# Nanobody substitutions against a Spirochaetia PilT protein domain protein

Target, a PilT protein domain protein from Spirochaetia (possibly a single domain of it): MKRILIDTNIILDYLMNRDPFFENSKKIIDLCVNNIIECYIAAHTITNLFYILRKYYSYSERKEIILELYKIFTIIPIDDKKINLVLIDKDCKDIEDGLQIECAKEYDLDYIVTRNTSDFFNSKIKAIEHNIFITLIE

Starting nanobody, numbered sequentially rather than by an antibody scheme: QVQLQESGGGLVQAGGSLRLSCKASGIFIDRVDMTWYRQAPGKERELVALISRDGDIKTVDSVKGRFTISRDNVQNTVYLEMNNLKPEDTAVYYCNARTYYLKIDYWGQGTQVTVSS

In silico complex, binder last:
């Protein structure tokens, strides 16, 4: 069973029906729901989603949406050690992507699943596009 | 983790009655749409009855008047009361929960209902 970190953008593409990415994002989420793969997100993905969704949903609606997501994913916590590792890394160009990488490393995950692998170019944990990852899983 | 567990299936004579139960954990049945489906051998899974999170009920014509869906929010359990059973009602019955915002489906493992003539 593959253990993967789901990039924040995969979840956003699903939530917001963003073509052409929606269908592959839906397939990844369906694999998580059916326990075909083990699915992880970094804790800051939750706060990012809550902030971004403010334009579309009330506070109570956003809480309910996040609770639905929470039932699908295992949340990897963010601590001061991971923050420090990201901040001292000269090659890190985006703190949020860097924190996702450190979460995937801590849990020794198989992949980071994303629609844009260039965002994770320096990751010890291999980044893979969702369309390619789907072909690896039957 | 969301789990749905069906029970109450079995063998019954035509004209008889059964009550199916679907006990949910990890999700509140009054926050989702709850549906009973059935699948006979060699046929596609078909909707039988639905109760929405708001309490609205839909029942397919083939079982209307014979089957009743209901829920007990305290026990977190959905029921299907099946009366005047016919051999054509023979199938595996599945409980489904569909989430309100993300439209994610959770499925139980199913319970066998067999109606003999």
């Amino acid at each position: 069973m593959k253990r993967i970190l789901i990039d924040t953008n995969i979840i956003l593409d699903y939530l917001m029906n963003r073509d052409p990415f929606f269908e592959n994002s839906k397939k990844i989420i369906d694999l998580c729901v059916n326990n075909i793969i083990e699915c992880y997100i970094a804790a800051h993905t939750i706060t990012n989603l809550f902030y971004i969704l403010r334009k579309y949903y009330s506070y109570s609606e956003r809480k309910e949406i996040i609770l639905e997501l929470y039932k699908i994913f295992t949340i990897i916590p963010i601590d001061d050690k991971k923050i420090n590792l990201v901040l001292i890394d000269k090659d890190c160009k985006d703190i949020e992507d860097g924190l996702q990488i450190e979460c995937a490393k801590e849990y020794d995950l198989d992949y980071i699943v994303t629609r844009n692998t260039s965002d994770f170019f320096n990751s010890k944990i291999k980044a893979i596009e969702h369309n390619i990852f789907i072909t690896l899983i039957e | 983790q969301v789990q749905l567990q069906e029970s109450g299936g079995g063998l019954v004579q035509a004209g008889g009655s059964l009550r199916l139960s679907c006990k949910a954990s990890g999700i509140f049945i009054d926050r989702v749409d709850m549906t009973w489906y059935r699948q006979a051998p060699g046929k596609e899974r078909e909707l039988v009855a639905l109760i929405s999170r708001d309490g609205d009920i839909k029942t397919v014509d083939s079982v209307k008047g014979r089957f009743t869906i209901s829920r007990d929010n305290v026990q977190n359990t959905v029921y299907l009361e099946m009366n005047n059973l016919k051999p054509e009602d023979t199938a595996v019955y599945y409980c489904n929960a569909r989430t309100y915002y993300l439209k994610i489906d959770y499925w139980g493992q199913g319970t066998q209902v067999t109606v003999s003539s």

All structures and outcomes here reflect how a structure prediction model saw the interface, and none was measured at the bench.

## Step 1: I27->Y, R31->M

Both substitutions fell in the binder's CDR1, where I27 only grazed target K71 and R31 only grazed target E64. The variant scored above the starting design and became the incumbent. Y27 now rested against K71 and M31 against E64. Both probably covered the hydrocarbon stems of these charged residues, though neither could be credited separately.

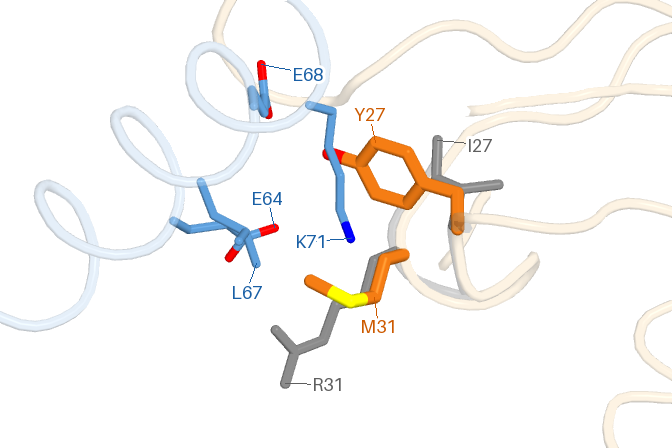
I27->Y and R31->M near target E64, L67, E68 and K71, with old side chains gray, new ones orange and target residues blue. Here and below, any dashes link polar atoms that lie close in one sampled model; the description keeps to bonds found in a majority of the models.

## Step 2: T99->R

In CDR3, T99 lay against the target's helical E68 and hydrogen-bonded to it. Arginine scored far below the incumbent, and the model could not place the binder reliably. Its charge complemented glutamate, but the long side chain probably did not fit where a short hydroxyl had served.

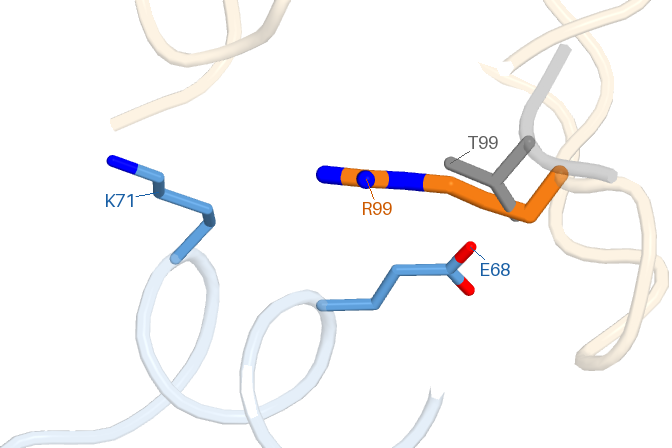
T99->R beside target E68 and K71.

## Step 3: R53->W, T99->V, L102->F

R53 in CDR2 formed a salt bridge with target E64, and T99 bonded to E68. CDR3's L102 nestled among target Y14, L15, E68 and L69, with backbone hydrogen bonds to Y14 and E68. The trio scored far below the incumbent and left the binding mode uncertain. Losing a charge, losing a hydroxyl or adding bulk could each have been responsible.

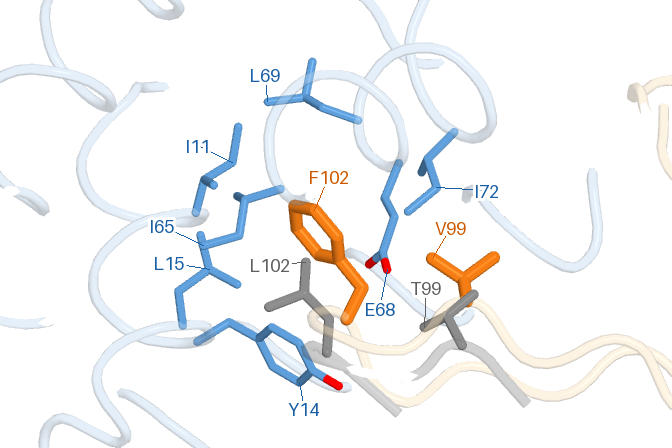
L102->F and T99->V with target Y14, L15, I65, E68, L69 and I72.

## Step 4: L102->K

This step changed only the leucine seated among target Y14, L15, E68 and L69. Lysine scored far below the incumbent, with no dependable placement. Burying a charge in this largely hydrophobic pocket was probably costly, even with E68 nearby.

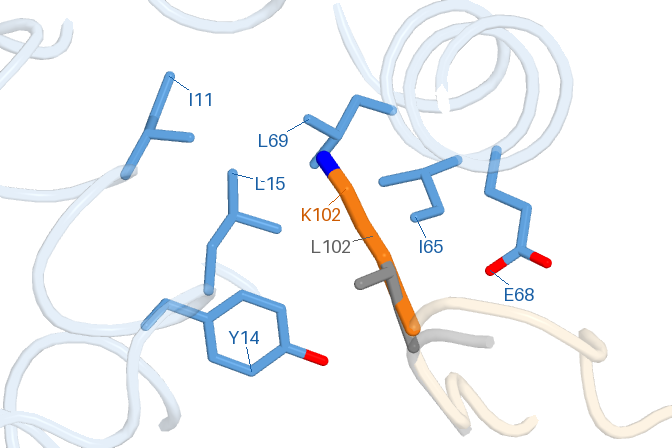
L102->K laid onto the earlier pose, near target Y14, L15, E68 and L69.

## Step 5: R53->H, T99->N, Y101->N

R53 paired with target E64 and T99 with E68. CDR3's Y101 spread across target Y57, E61, E64, I65 and E68, its backbone bonding to E68. The result scored far below the incumbent, and no clear complex emerged. Asparagine could hardly replace the ring's broad surface, but the other substitutions may have contributed too.

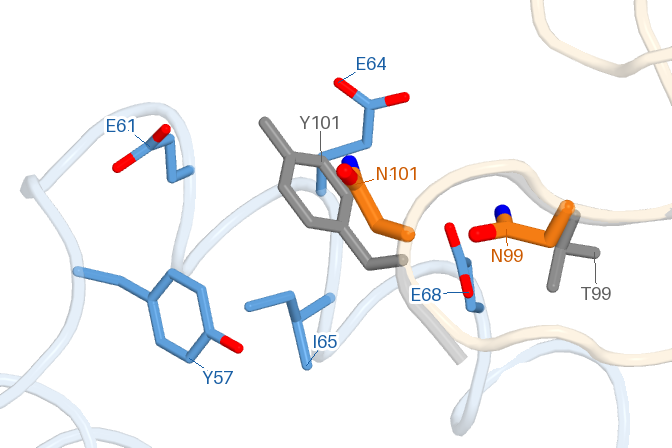
Y101->N and T99->N laid onto the earlier pose, near target Y57, E61, E64, I65 and E68.

## Step 6: Y106->M

Y106, at the end of CDR3, leaned on target V33. Methionine scored far below the incumbent and made no consistent contact with the target. A rigid ring apparently covered this hydrophobic spot in a way the flexible chain could not.

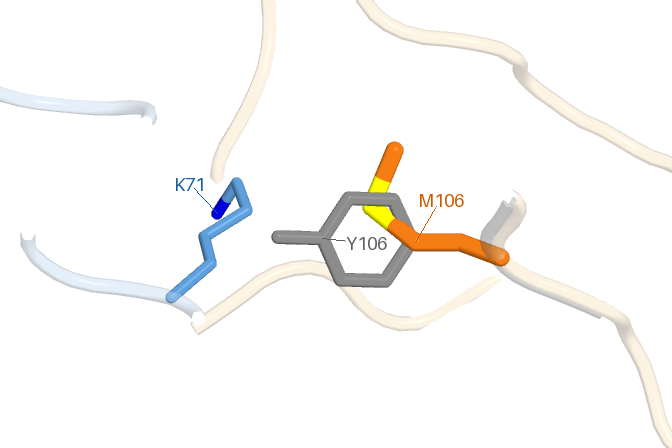
Y106->M near target K71, with the old binder laid onto the new pose.

## Step 7: T99->S, I104->V, D105->Q

Within CDR3, T99 bonded to target E68, I104 sat against V33 and I72, and D105 brushed V33. The variant scored above the incumbent and replaced it. S99 kept the hydrogen bond with less surface contact, V104 kept both hydrophobic partners, and Q105 remained peripheral. The binder's framework Q1 also gained a hydrogen bond to N35 in a target loop. Smaller side chains may have eased the fit, but no single cause was isolated.

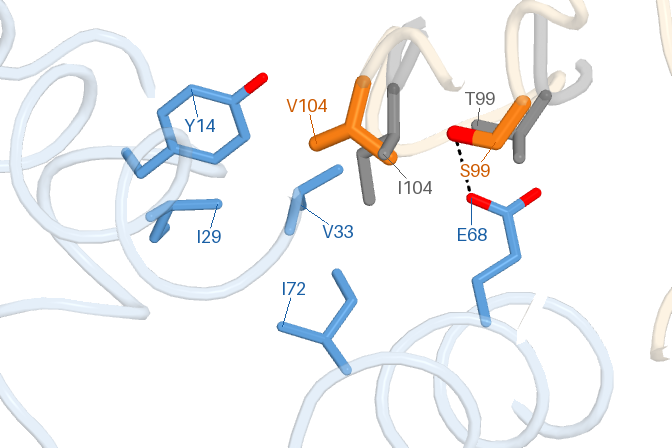
I104->V and T99->S with target Y14, I29, V33, E68 and I72.

## Step 8: S99->T, Y101->R

S99 bonded to target E68, while Y101 spanned the patch from Y57 to E68. The pair scored far below the incumbent. T99 retained the hydrogen bond, and R101 formed salt bridges with target E61 and E64. However, R101 missed target Y57, and binder M31 lost E64. Since threonine had been tolerated earlier, the likelier explanation was that charge pairing could not replace the aromatic ring.

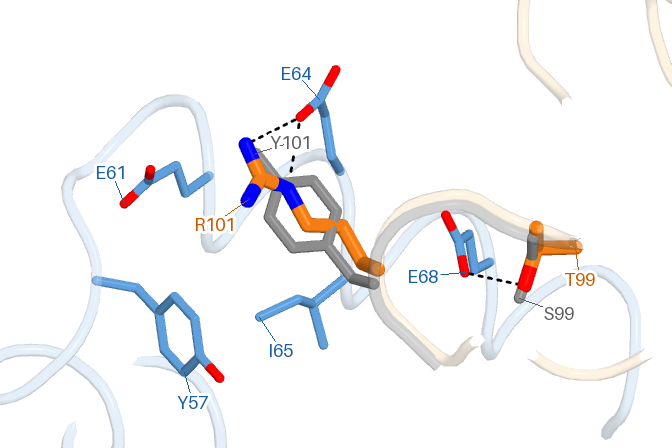
Y101->R and S99->T with target Y57, E61, E64, I65 and E68.

## Step 9: L102->F

L102, held in the pocket at target Y14, L15 and L69, became phenylalanine, this time alone. It scored far below the incumbent. The ring additionally reached target I29, I65 and I72, but the backbone bond to Y14 passed from binder residue 102 to Y101. Binder Q1 lost N35, Y101 lost E61, and Y106 lost V33. The extra bulk seemed to deepen one contact while unseating others.

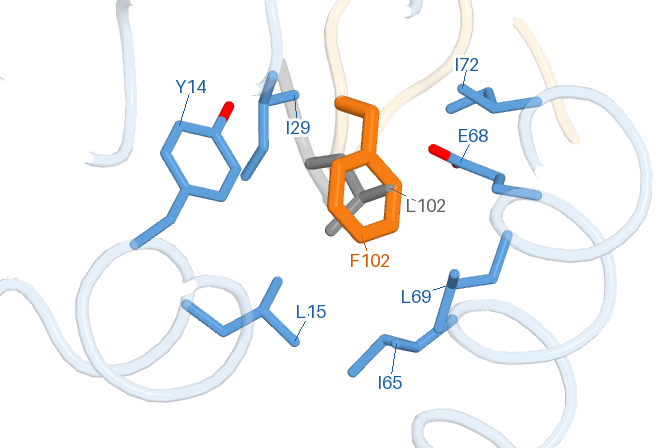
L102->F among target Y14, L15, I29, I65, E68, L69 and I72.

## Step 10: F28->E

F28 in CDR1 had no lasting contact with the target. Glutamate scored above the incumbent and was carried forward. E28 found no partner either, so the contacts did not explain the gain.

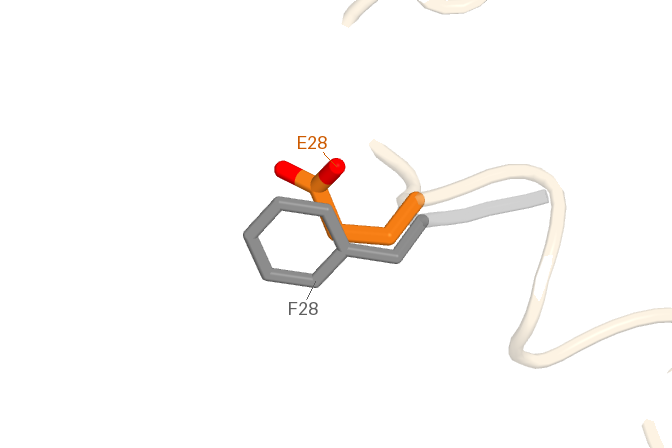
F28->E, with no target residue close enough to be drawn.

## Step 11: Y27->I, S99->T

Y27 rested on target K71 and S99 bonded to E68. Restoring both starting residues scored below the incumbent. I27 still met K71, whereas T99 touched E68 without the hydrogen bond. The missing bond or the missing ring could have explained the drop.

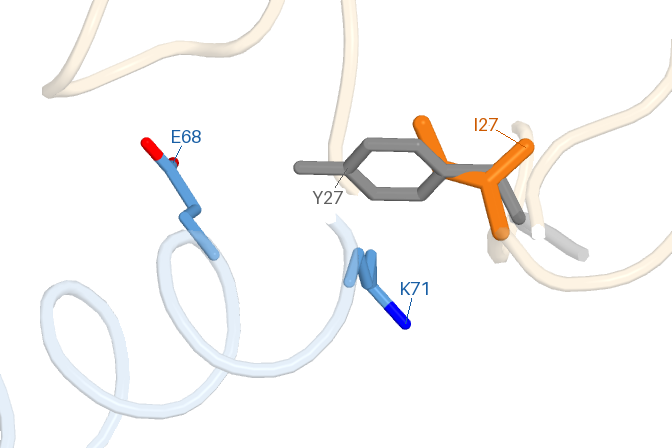
Y27->I beside target E68 and K71.

## Step 12: Y27->I, S99->T, Q105->D

The same reversions, at the contacts with target K71 and E68, were joined by one at Q105, which skimmed V33. This combination also scored below the incumbent. I27 and T99 behaved as in step 11, and D105 stayed marginal, suggesting a minor role for position 105.

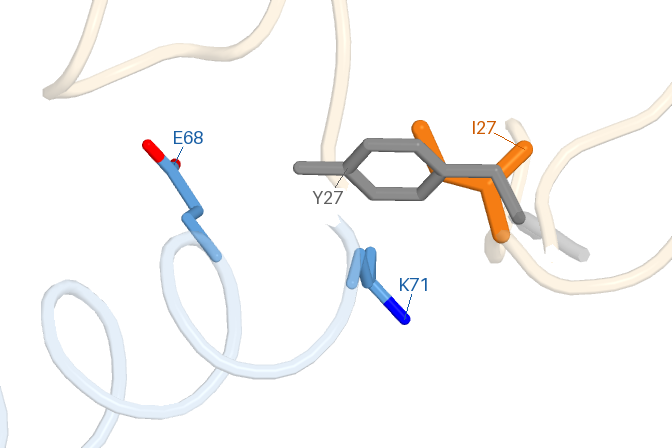
Y27->I in the triple variant, near target E68 and K71.

## Step 13: Y27->W, R53->W, S99->D

The outgoing residues engaged target K71, E64 and E68, respectively. Their replacements scored far below the incumbent, and the model settled on no trustworthy arrangement. Aspartate next to E68 probably brought repulsion, while W53 could not form the salt bridge. The effect of W27 remained unknown.

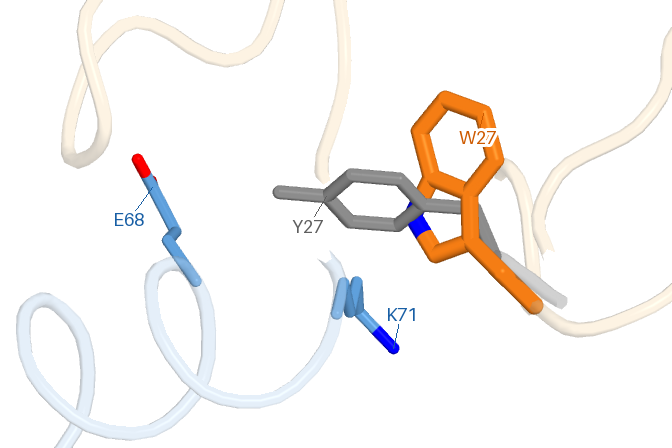
Y27->W laid onto the earlier pose, near target E68 and K71.

## Step 14: Y27->D, Y101->K

One tyrosine lay against target K71, and the other covered the patch around E61, E64 and I65. The double substitution scored far below the incumbent, with the binder's position unresolved. Both new charges were opposite to those of their former partners, so the outcome again suggested that ring surface mattered more than charge matching.

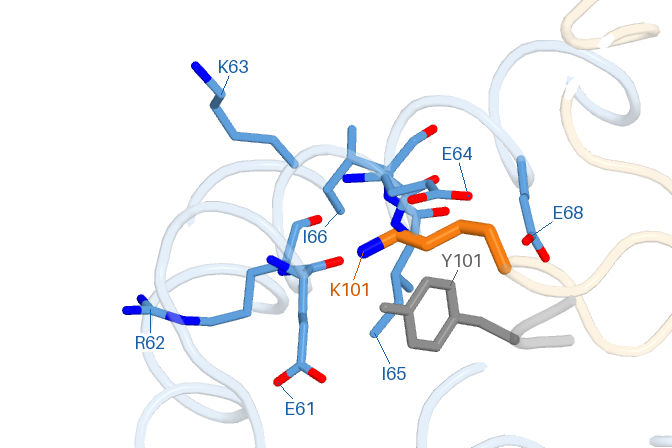
Y101->K laid onto the earlier pose, near target E61, E64, I65 and E68.

## Step 15: Y100->Q, Y101->L

Both CDR3 tyrosines made backbone hydrogen bonds to target E68, and Y101 also covered its broad patch. The variant scored far below the incumbent. L101 kept target Y57, E61, E64 and I65, but binder positions 100 to 102 all lost their backbone bonds to E68. New bonds from binder Y27 to E68 and from the K103 backbone to target Y14 did not compensate. The rings may have helped hold the loop in shape.

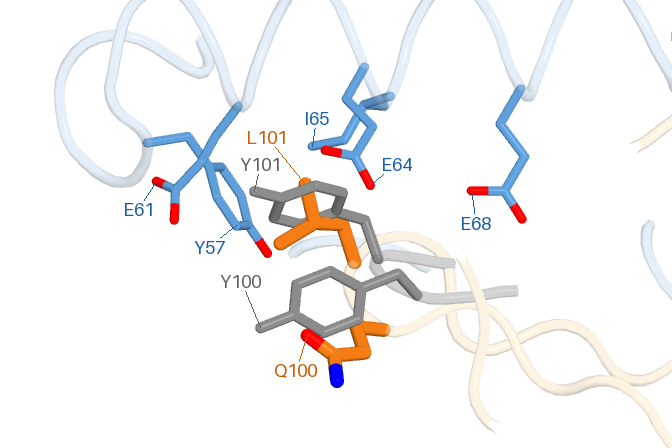
Y101->L and Y100->Q with target Y57, E61, E64, I65 and E68.

## Step 16: V104->P

V104 sat against target V33 and I72. Proline scored far below the incumbent. It kept V33 but lost I72, while binder S99 pressed closer to E68. Proline's constrained backbone probably distorted the loop, unlike isoleucine or valine.

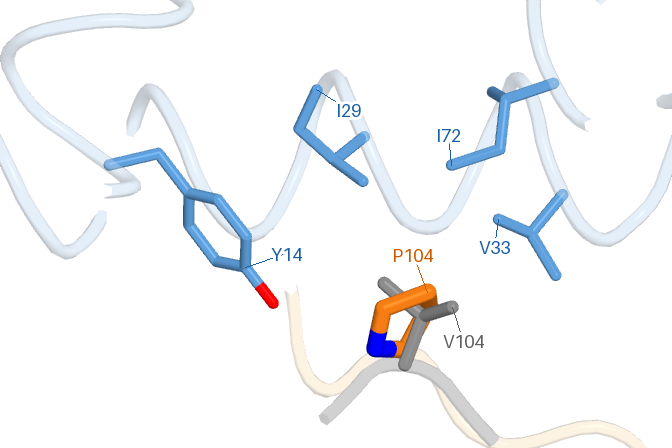
V104->P near target Y14, I29, V33 and I72.

## Step 17: Y27->M, R53->S, Y106->H

Y27 contacted target K71, R53 paired with E64, and Y106 covered V33. This set scored far below the incumbent and yielded no credible docking. Removing the salt bridge and placing a smaller, more polar ring by V33 were plausible costs, but could not be separated from the change at 27.

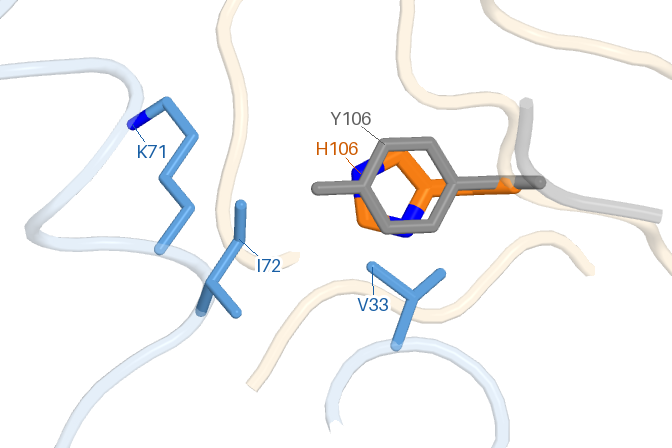
Y106->H near target V33, K71 and I72.

## Step 18: Y101->F, L102->Y

Y101 covered the patch around target E61 and I65, and L102 filled the pocket at Y14, L15 and L69. The pair scored far below the incumbent, and the binder adopted a different pose. F101 moved into the pocket and took over the backbone bond to Y14, leaving Y102 touching only E68. Tyrosine was perhaps too large and polar for leucine's place, so even these modest-looking changes shifted the loop.

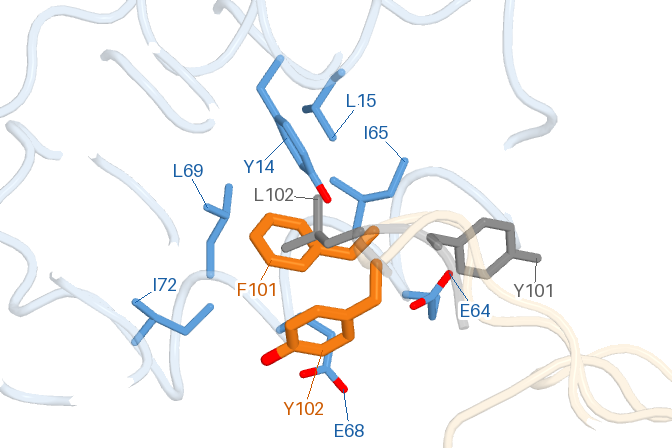
Y101->F and L102->Y with target Y14, L15, E64, I65, E68, L69 and I72.

## Final design and what the target wants

The best design came from step 10 and carried I27->Y, F28->E, R31->M, T99->S, I104->V and D105->Q. It scored far above the start, with a confidently predicted interface.

Final sequence: QVQLQESGGGLVQAGGSLRLSCKASGYEIDMVDMTWYRQAPGKERELVALISRDGDIKTVDSVKGRFTISRDNVQNTVYLEMNNLKPEDTAVYYCNARSYYLKVQYWGQGTQVTVSS

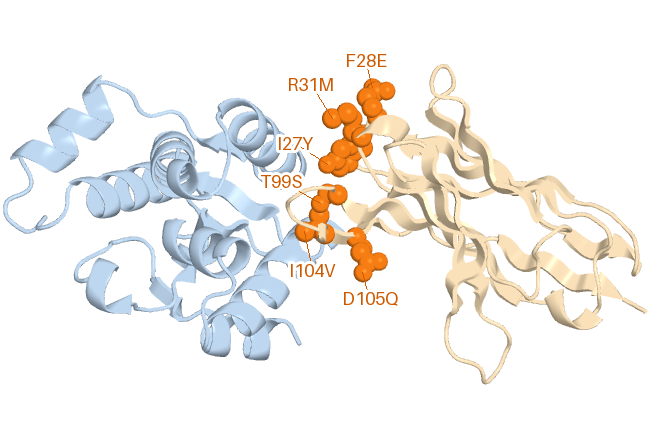
The whole final complex, with the target pale blue, the binder pale orange and side chains that differ from the start as orange spheres.

The predictions favored an interface carried by CDR3 on the target's helices. At its center, the backbone of binder residues 100 to 102 bonded to target E68, joined by a small hydroxyl side chain at 99, serine in the best design. The preferred binder had tyrosine at 101 across the largely acidic patch, leucine at 102 in the hydrophobic pocket, a branched aliphatic residue at 104 against V33 and I72, and tyrosine at 106 on V33.

Around this core, binder V2, G26 and Y27 met target K71, M31 and R53 met E64, and Q1 bonded to N35. Every variant lacking R53 or Y100 scored far lower, although neither was changed alone.

The predictions disfavored arginine at 99, charge or aromatic bulk at 102, proline at 104, methionine at 106, and combinations that replaced Y101. New salt bridges or a more fully occupied pocket did not help when the loop's existing contacts were lost.